The target is a GNAT family acetyltransferase from Tenacibaculum, or possibly one domain of it.

Target sequence: MGTTIKELTDSKKYFNILSEEWKELITPVWQQHASSSNIYGLFLNNELIGGGILFSKMPPFATQFEKDNATLFEKGYLYLGYVWVRENHRNKGYASNFLTLLKNEHPNQKYWLTIEEENLRYFYEQNGFTVYAESENEYPKEWILTYNG

The site takes in a helical stretch around E21, W22 and L25, a loop around F61, strands bearing Y79 and L113, and the segment from E116 to Y124. Our binder is a nanobody, numbered sequentially along its chain.

Starting nanobody: QVQLQESGGGLVQAGGSLTLSCAVSGLTSRRIIVGWFRQAPGKEREFVAAIITAFGYSYYTDSVKGRFTISRDNAKNTVFLQMNSLKPEDTAVYYCAARRFRGRNFFPGYEEETYWGQGTQVTVSS

The predicted pose of the binder on its target:
């Protein structure tokens, strides 16, 4: 298998593998969120190929729907965002592998996240997440999914 | 159909001020990024400033921080760039650009389409 996760203290290393859109948006605001965040990198044979960011407070650019559900932090959930796999490593199960490794690293930790695409809903459901809430009468539609440990 | 209409360019003395505006229509998402880019003769187009309209969050390239301010009027779908303390090196064609803002959780590797205005000339004389 050859994959591991580890926490990254050099945020630029992770941001450089993200989409240009995410890199451009998160970089200027990262200082405001760094102290409430942990970046985990997924490594294959010492190459950084993906990962994600855990937030203990609202992530950047939270929608009103997300803010309305912020009590999840008080219930012990961390927000999981910016889950990514480099383009040349996609469709090989590495995103699911990252989630498995993250669960093994923190065996009782609960997570929440928000998606706007239906195919991501099914992906996360296959990885043990369940729909917690759906936005109503808003565009785009949002789902909050939770992983309860 | 997405349309961006810019206005407010012109000729100004160094140290002066101008306000550019960009009216955006036809982009249906309630979360969009509207920004300004500029292109001086013989140079590549460069980022100046952007705002995520639903959040009022703005960000700038280093060379304009403290001098330029981007703002919005969401009722009119209009974004403004207030340019103060203008320098001759700010001379350029300024382009408004807009695209959908995507959130923090998606997998696809494709980029959102960026829509561009026609540009407005800003000339700063010494």
């Amino acid at each position: 298998m050859g994959t591991t996760i580890k926490e990254l203290t050099d945020s630029k290393k992770y941001f450089n593998i993200l989409s240009e859109e995410w890199k451009e948006l998160i970089t200027p605001v990262w200082q405001q969120h760094a102290s409430s965040s942990n970046i985990y990198g997924l490594f294959l044979n010492n190459e950084l190929i993906g990962g994600g960011i855990l937030f203990s407070k609202m992530p950047p650019f939270a929608t009103q729907f997300e803010k309305d559900n912020a009590t999840l932090f008080e219930k012990g959930y961390l927000y999981l965002g910016y889950v990514w796999v480099r383009e040349n490593h996609r469709n090989k199960g590495y995103a699911s592998n990252f989630l498995t490794l993250l669960k093994n690293e923190h065996p009782n930790q609960k997570y929440w996240l928000t998606i706007e695409e239906e195919n991501l809903r099914y992906f996360y459901e296959q990885n043990g997440f369940t729909v917690y809430a759906e936005s109503e009468n808003e565009y785009p539609k949002e789902w909050i999914l939770t992983y309860n440990g | 159909q997405v349309q961006l209409q810019e206005s407010g360019g012109g000729l100004v003395q160094a140290g002066g001020s101008l306000t550019l505006s960009c009216a955006v229509s036809g982009l249906t998402s309630r979360r969009i990024i509207v920004g300004w880019f500029r292109q001086a003769p013989g140079k590549e187009r460069e980022f100046v400033a952007a705002i995520i309209t639903a959040f009022g969050y703005s960000y700038y390239t280093d060379s304009v921080k403290g001098r330029f301010t981007i703002s919005r009027d969401n009722a009119k779908n209009t974004v403004f760039l207030q340019m103060n303390s203008l320098k001759p090196e700010d001379t350029a064609v300024y382009y408004c650009a807009a695209r959908r803002f995507r959130g923090r959780n998606f997998f696809p590797g494709y980029e959102e389409e960026t829509y561009w205005g026609q540009g407005t000339q800003v000339t700063v004389s010494s």

Every structure and every change in binding here comes from a prediction model, with nothing measured at the bench. Each design is built on the current lead and compared with it. Substituted residues belong to the nanobody, and the partners they touch belong to the target.

## Design 1: positions 57, 104 and 107

We begin with Y57->A in CDR2, plus R104->E and F107->L in CDR3. Y57 rests on V29 and F61, R104 pairs with E66 and hydrogen-bonds to Y79, and F107 covers L120 and F123. The modelled interface deteriorates sharply, and no reliable pose emerges. A glutamate facing E66 may be repelled, while the smaller side chains offer less packing. We keep the starting nanobody.

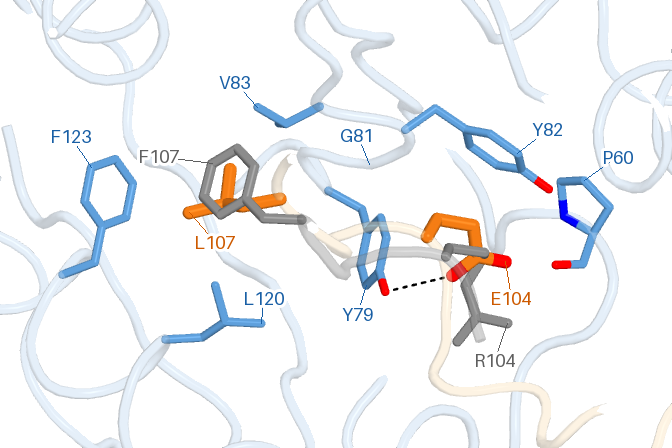
R104->E and F107->L near target Y79, Y82, L120 and F123, with old side chains gray, new ones orange and target residues blue. Here and below, any dashes link polar atoms that lie close in one sampled model; the discussion ignores those that don't recur across predictions.

## Design 2: positions 55 and 104 to 106

Next come F55->Y, R104->H, N105->Q and F106->Y. F55 lies along F61 to T63, R104 bridges to E66, N105 bonds to Y79 and the T114 backbone, and F106 sits against W22 and W84.

Predicted affinity is higher, and this becomes the current lead. Y55 adds hydrogen bonds to the backbone of F61 and A62. H104 packs among P59, Y79 and Y82 and hydrogen-bonds to E66. The longer Q105 reaches Y124 and the L80 backbone, while Y106 keeps the same partners. Better-placed polar groups probably help, though we cannot separate their contributions.

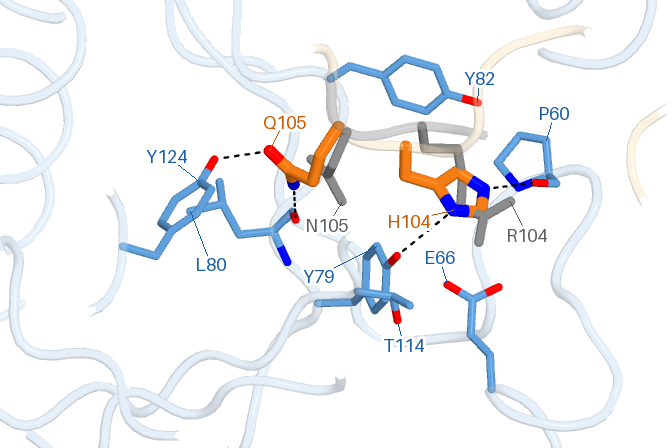
R104->H and N105->Q among target E66, Y79, L80, Y82 and Y124.

## Design 3: positions 110 and 111

Late in CDR3 we try Y110->S and E111->D. Y110 only grazes E117, and E111 has no lasting partner. Predicted affinity is lower, so neither is kept. Their own contacts are unchanged and do not explain this, although elsewhere nanobody R31 loses its salt bridge to E66.

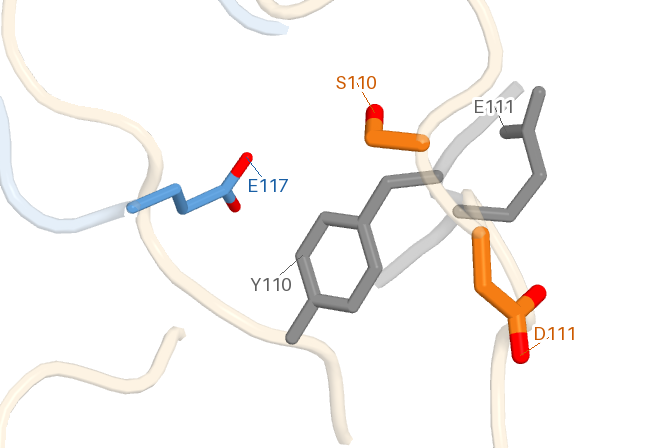
Y110->S and E111->D with target E117.

## Design 4: two prolines

Here we have T28->P in CDR1, which brushes Y139, and F107->P, whose backbone bonds to E117 while its ring meets N119 and L120. The modelled interface deteriorates, and the current lead stands. P107 still touches L120 but loses the hydrogen bond, plausibly because proline has no backbone NH to donate.

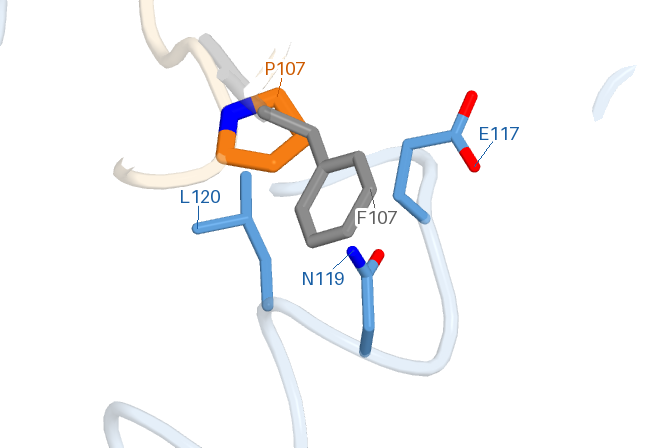
F107->P beside target E117, N119 and L120.

## Design 5: positions 52, 103 and 104

Now take I52->V, G103->A and H104->F. I52 contacts L25 and F61, the G103 backbone bonds to W22, and H104 bonds to E66 and Y79. Predicted affinity is far lower, with no dependable pose, and we discard the set. Phenylalanine cannot make histidine's side-chain hydrogen bonds, which may be part of the cost.

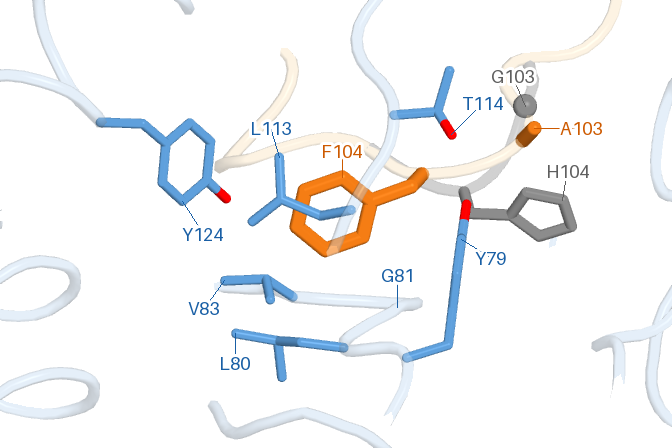
H104->F and G103->A near target Y79, L80, T114 and Y124.

## Design 6: all three CDRs

This design combines R31->I, Y55->I, F101->Y and Y106->F. R31 pairs with E66 and E116, Y55 bonds to the F61 loop, F101 leans on E21 and L25, and Y106 on W22 and W84.

The modelled interface deteriorates greatly, so we move on without it. I31 makes no steady contact and I55 retains only packing on F61. F106 keeps its partners, and Y101 gains a hydrogen bond to Y82. The lost salt bridges and loop hydrogen bonds likely outweigh that gain.

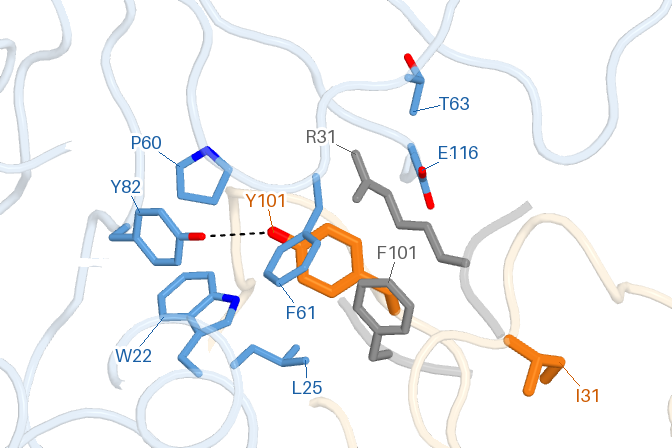
F101->Y and R31->I with target L25, F61, Y82 and E116.

## Design 7: positions 57, 103 and 106

Consider Y57->K, G103->R and Y106->W. Y57 touches V29, G103 offers only its backbone to W22, and Y106 lies against W22 and W84.

The modelled interface improves, and all three enter the current lead. The pose shifts, bringing K57 against E24 and L25. R103 forms salt bridges with E66, E116 and E142, and the larger W106 ring extends to V85 and R90. Placing a positive charge in that acidic cluster and covering more surface both seem plausible reasons.

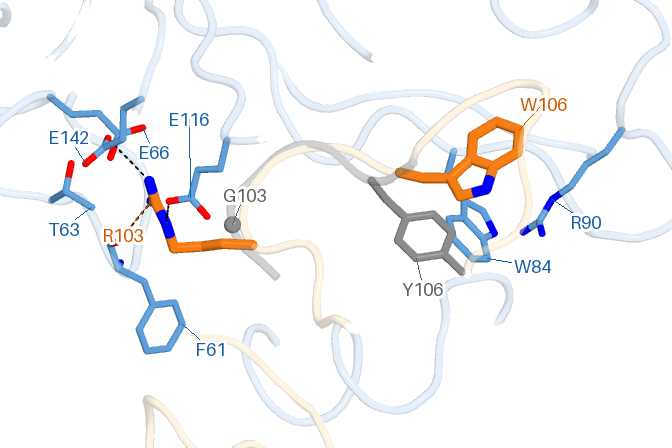
Y106->W and G103->R with target W84, R90, E66, E116 and E142.

## Design 8: positions 31, 102, 107 and 110

The substitutions are R31->F, R102->G, F107->L and Y110->T. R31 pairs with E116 and R102 with E117, while F107 touches L120 and Y110 has no regular partner. Predicted affinity is much lower, and none is retained. F31 still packs against E116, G102 keeps just a backbone bond to W22, and L107 meets L120 and F123. Giving up both salt bridges, along with packing on E117, is the likely cost.

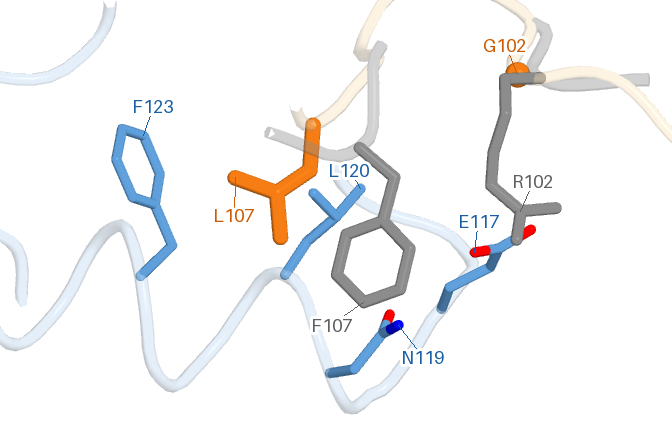
F107->L and R102->G near target E117, N119, L120 and F123.

## Design 9: positions 52, 101, 103 and 105

We turn to I52->R, F101->L, R103->G and Q105->E. I52 and F101 both cover E21 and L25, R103 engages the acidic cluster, and Q105 bonds to L80 and Y124. The modelled interface deteriorates severely, leaving no trustworthy pose and the current lead unchanged. Removing arginine and adding glutamate probably makes CDR3 a poorer match for this acidic surface.

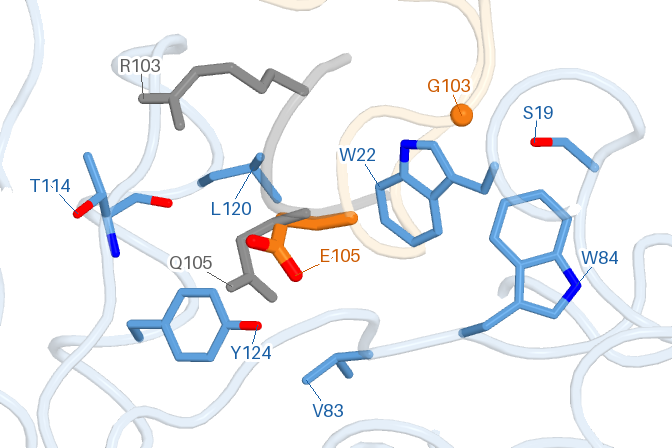
Q105->E and R103->G near target W22, T114 and Y124.

## Design 10: positions 103 and 106

R103->P replaces the partner of E66, E116 and E142, and W106->Y replaces the ring spanning W22, W84, V85 and R90. Predicted affinity is far lower, the model cannot place the nanobody with confidence, and we drop both. Tyrosine served at 106 in an earlier lead, so suspicion falls more on proline, which removes the charge and constrains the backbone.

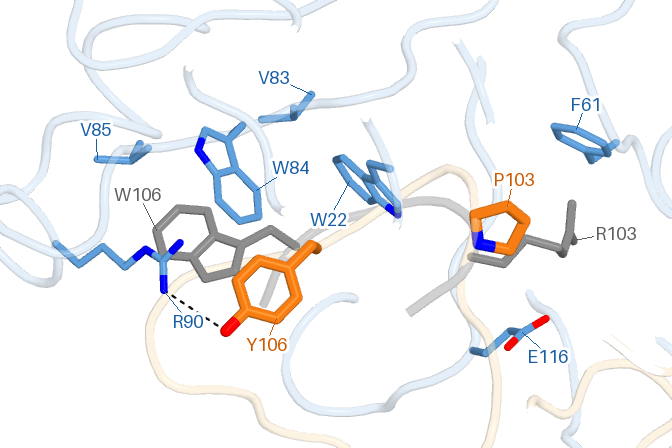
W106->Y and R103->P with target W22, W84, R90 and E116.

## Design 11: positions 28, 52, 103 and 109

Here are T28->N, I52->R, R103->Q and G109->W. The T28 backbone bonds to Y139, I52 rests on E21 and L25, R103 meets its glutamates, and G109 skims N91. The modelled interface deteriorates markedly, with no credible pose, and the set is rejected. Glutamine cannot form salt bridges, and the bulkier residues at 52 and 109 may not fit.

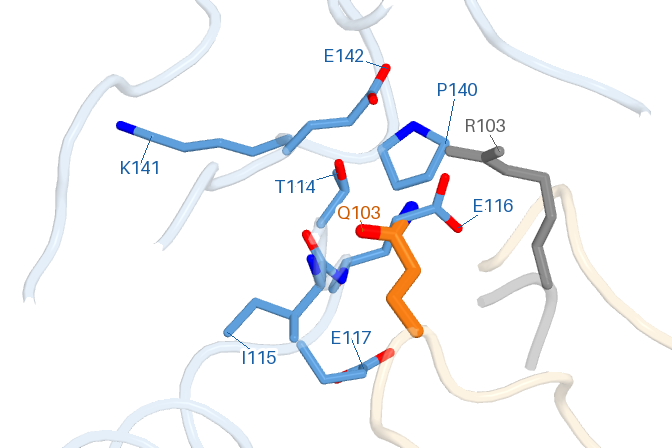
R103->Q, laid onto the earlier design's pose, near target E116, E117 and E142.

## Design 12: positions 55, 101 and 109

Now we make Y55->Q, F101->W and G109->P. Y55 covers L25 and F61, F101 nestles against E21, W22 and L25, and G109 lies lightly on N91. Predicted affinity is much lower and the pose is uncertain, so the current lead stays. Lost ring packing at 55, crowding at 101 or a stiffer loop could each be responsible.

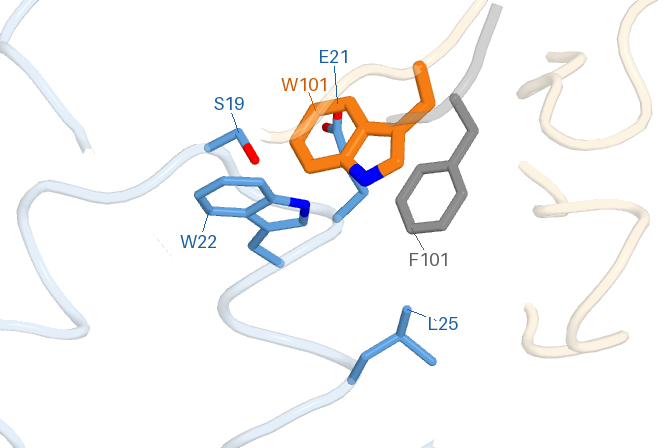
F101->W, laid onto the earlier design's pose, beside target E21, W22 and L25.

## Design 13: positions 52, 59 and 111

This design carries I52->A, Y59->N and E111->N. I52 contacts E21 and L25, Y59 lies across E20, E21 and E24, and E111 now pairs with R90. The modelled interface deteriorates steeply, without a convincing pose, and we set it aside. Shorter side chains presumably leave the helix less covered, and asparagine gives up the charge facing R90.

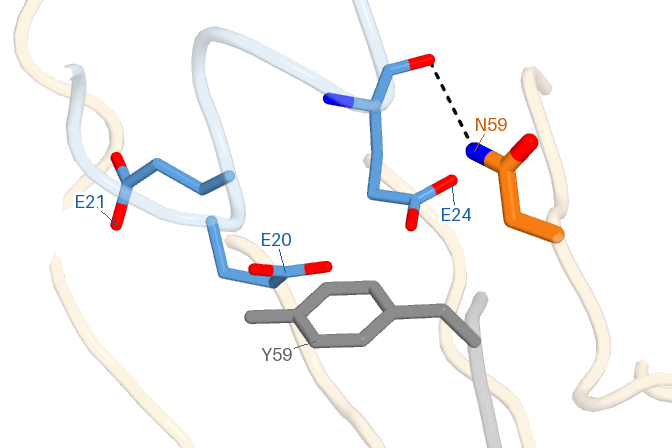
Y59->N next to target E20, E21 and E24.

## Design 14: the CDR2 tyrosines

Y55->R changes the ring on L25 and F61, and Y59->D the ring on E20, E21 and E24. Predicted affinity is far lower, no pose is reliable, and neither is kept. Aspartate would face a row of glutamates, and arginine may suit the hydrophobic patch less well than a ring.

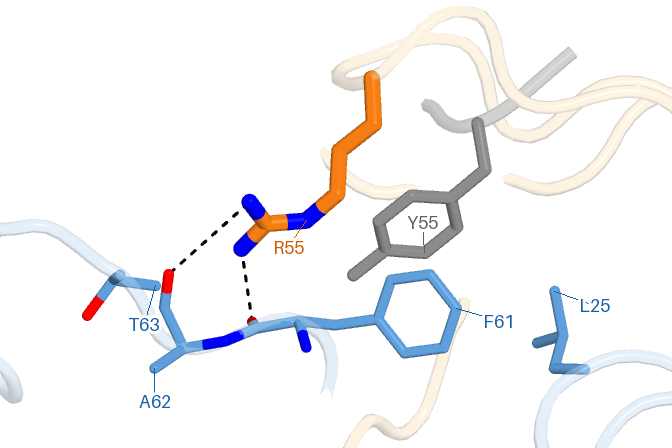
Y55->R near target L25, F61, A62 and T63.

## Design 15: positions 55, 102 and 103

Next are Y55->L, at L25 and F61, R102->Y, at E117, and R103->A, at the acidic cluster. The modelled interface deteriorates by a wide margin, leaving the current lead in place. L55 loses steady contact and A103 keeps only a backbone bond to W22. Y102 packs against E116 and E117 and hydrogen-bonds to the latter, so the other two look more costly.

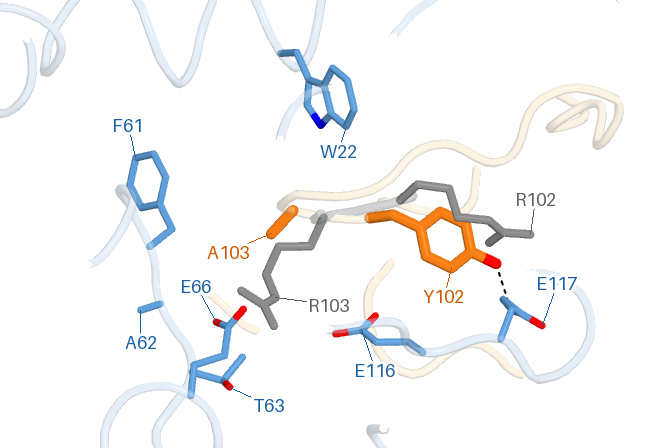
R103->A and R102->Y with target W22, E66, E116 and E117.

## Design 16: along CDR3

We try R102->V, H104->S, P108->W and E111->Y. R102 pairs with E117, the H104 backbone bonds to Y82, P108 fits against A95 and F123, and E111 pairs with R90. Predicted affinity is much lower, with no settled pose, and we decline the set. So many changes may reshape the loop, but we cannot assign the blame.

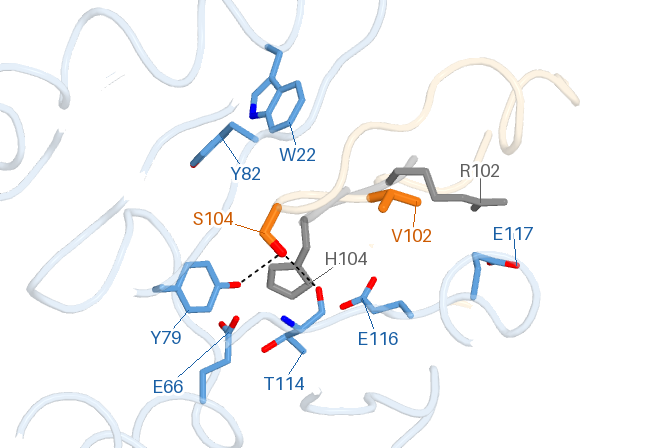
H104->S and R102->V near target Y79, Y82 and E117.

## Design 17: positions 30, 55 and 107

Take R30->K, Y55->D and F107->K. R30 lies on Y139 and P140, Y55 on L25 and F61, and F107 on L120. The modelled interface deteriorates heavily, no confident placement results, and the current lead holds. Putting charges against hydrophobic surfaces at 55 and 107 is a likely cause.

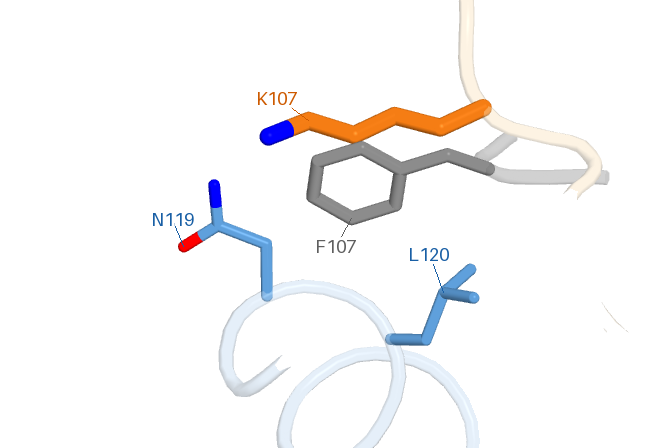
F107->K beside target N119 and L120.

## Design 18: positions 57 and 102

Here we make K57->R and R102->F. K57 touches E24 and L25, while R102 pairs with E117 and bonds to W22 through its backbone.

Predicted affinity is higher, and both join the current lead. R57 hydrogen-bonds to the E24 backbone and stays on L25. F102 keeps the W22 bond and packs against E117, while nanobody R100 takes over the salt bridge. That handover may be why position 102 can spare its charge.

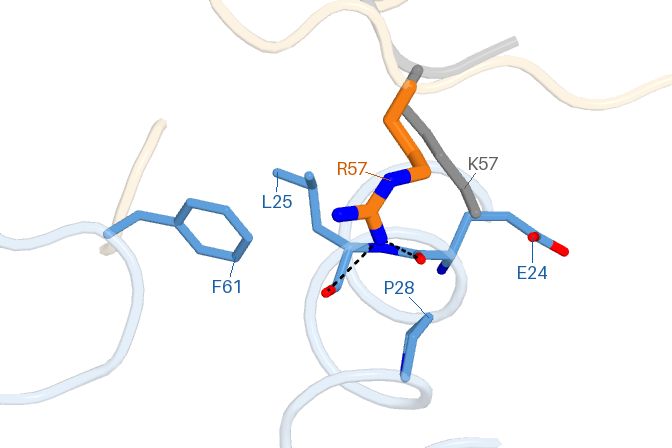
K57->R with target E24, L25, P28 and F61.

## What the predictions favor

Design 18 is the best overall, with a confidently modelled interface and far higher predicted affinity than the start. It carries F55->Y, Y57->R, R102->F, G103->R, R104->H, N105->Q and F106->W.

Final nanobody: QVQLQESGGGLVQAGGSLTLSCAVSGLTSRRIIVGWFRQAPGKEREFVAAIITAYGRSYYTDSVKGRFTISRDNAKNTVFLQMNSLKPEDTAVYYCAARRFFRHQWFPGYEEETYWGQGTQVTVSS

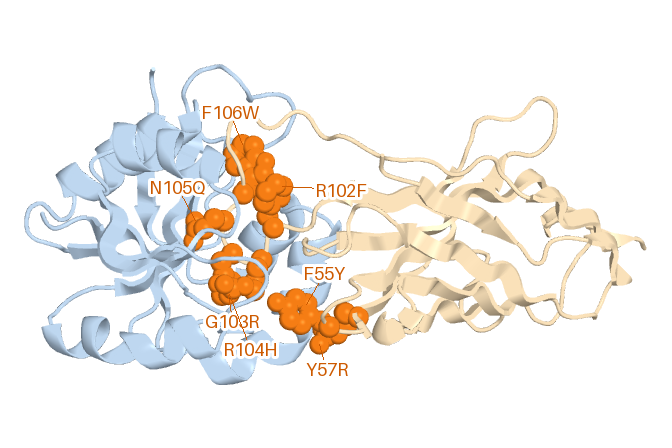
The final complex, with target pale blue, nanobody pale orange and side chains that differ from the start as orange spheres.

Because substitutions always came in groups, each preference is an inference. CDR3 carries most of the interface. The predictions favor arginine at 103 for target E66, E116 and E142, supported by nanobody R31, R99 and R100 on nearby glutamates. They favor histidine at 104 and glutamine at 105, hydrogen-bonding to target Y79 and Y124 respectively. They also favor rings: phenylalanine at 101 on L25, at 102 on E117 and at 107 on L120, and tryptophan at 106 against W22 and W84. In CDR2, I52, Y55, R57 and Y59 cover the target's helix from E20 to L25.

The changes to avoid, on these predictions, are removing the charge at 31 or 103, placing acids near the target's glutamates, putting proline at 103 or 107, and shrinking or charging the side chains at 52, 55 and 107.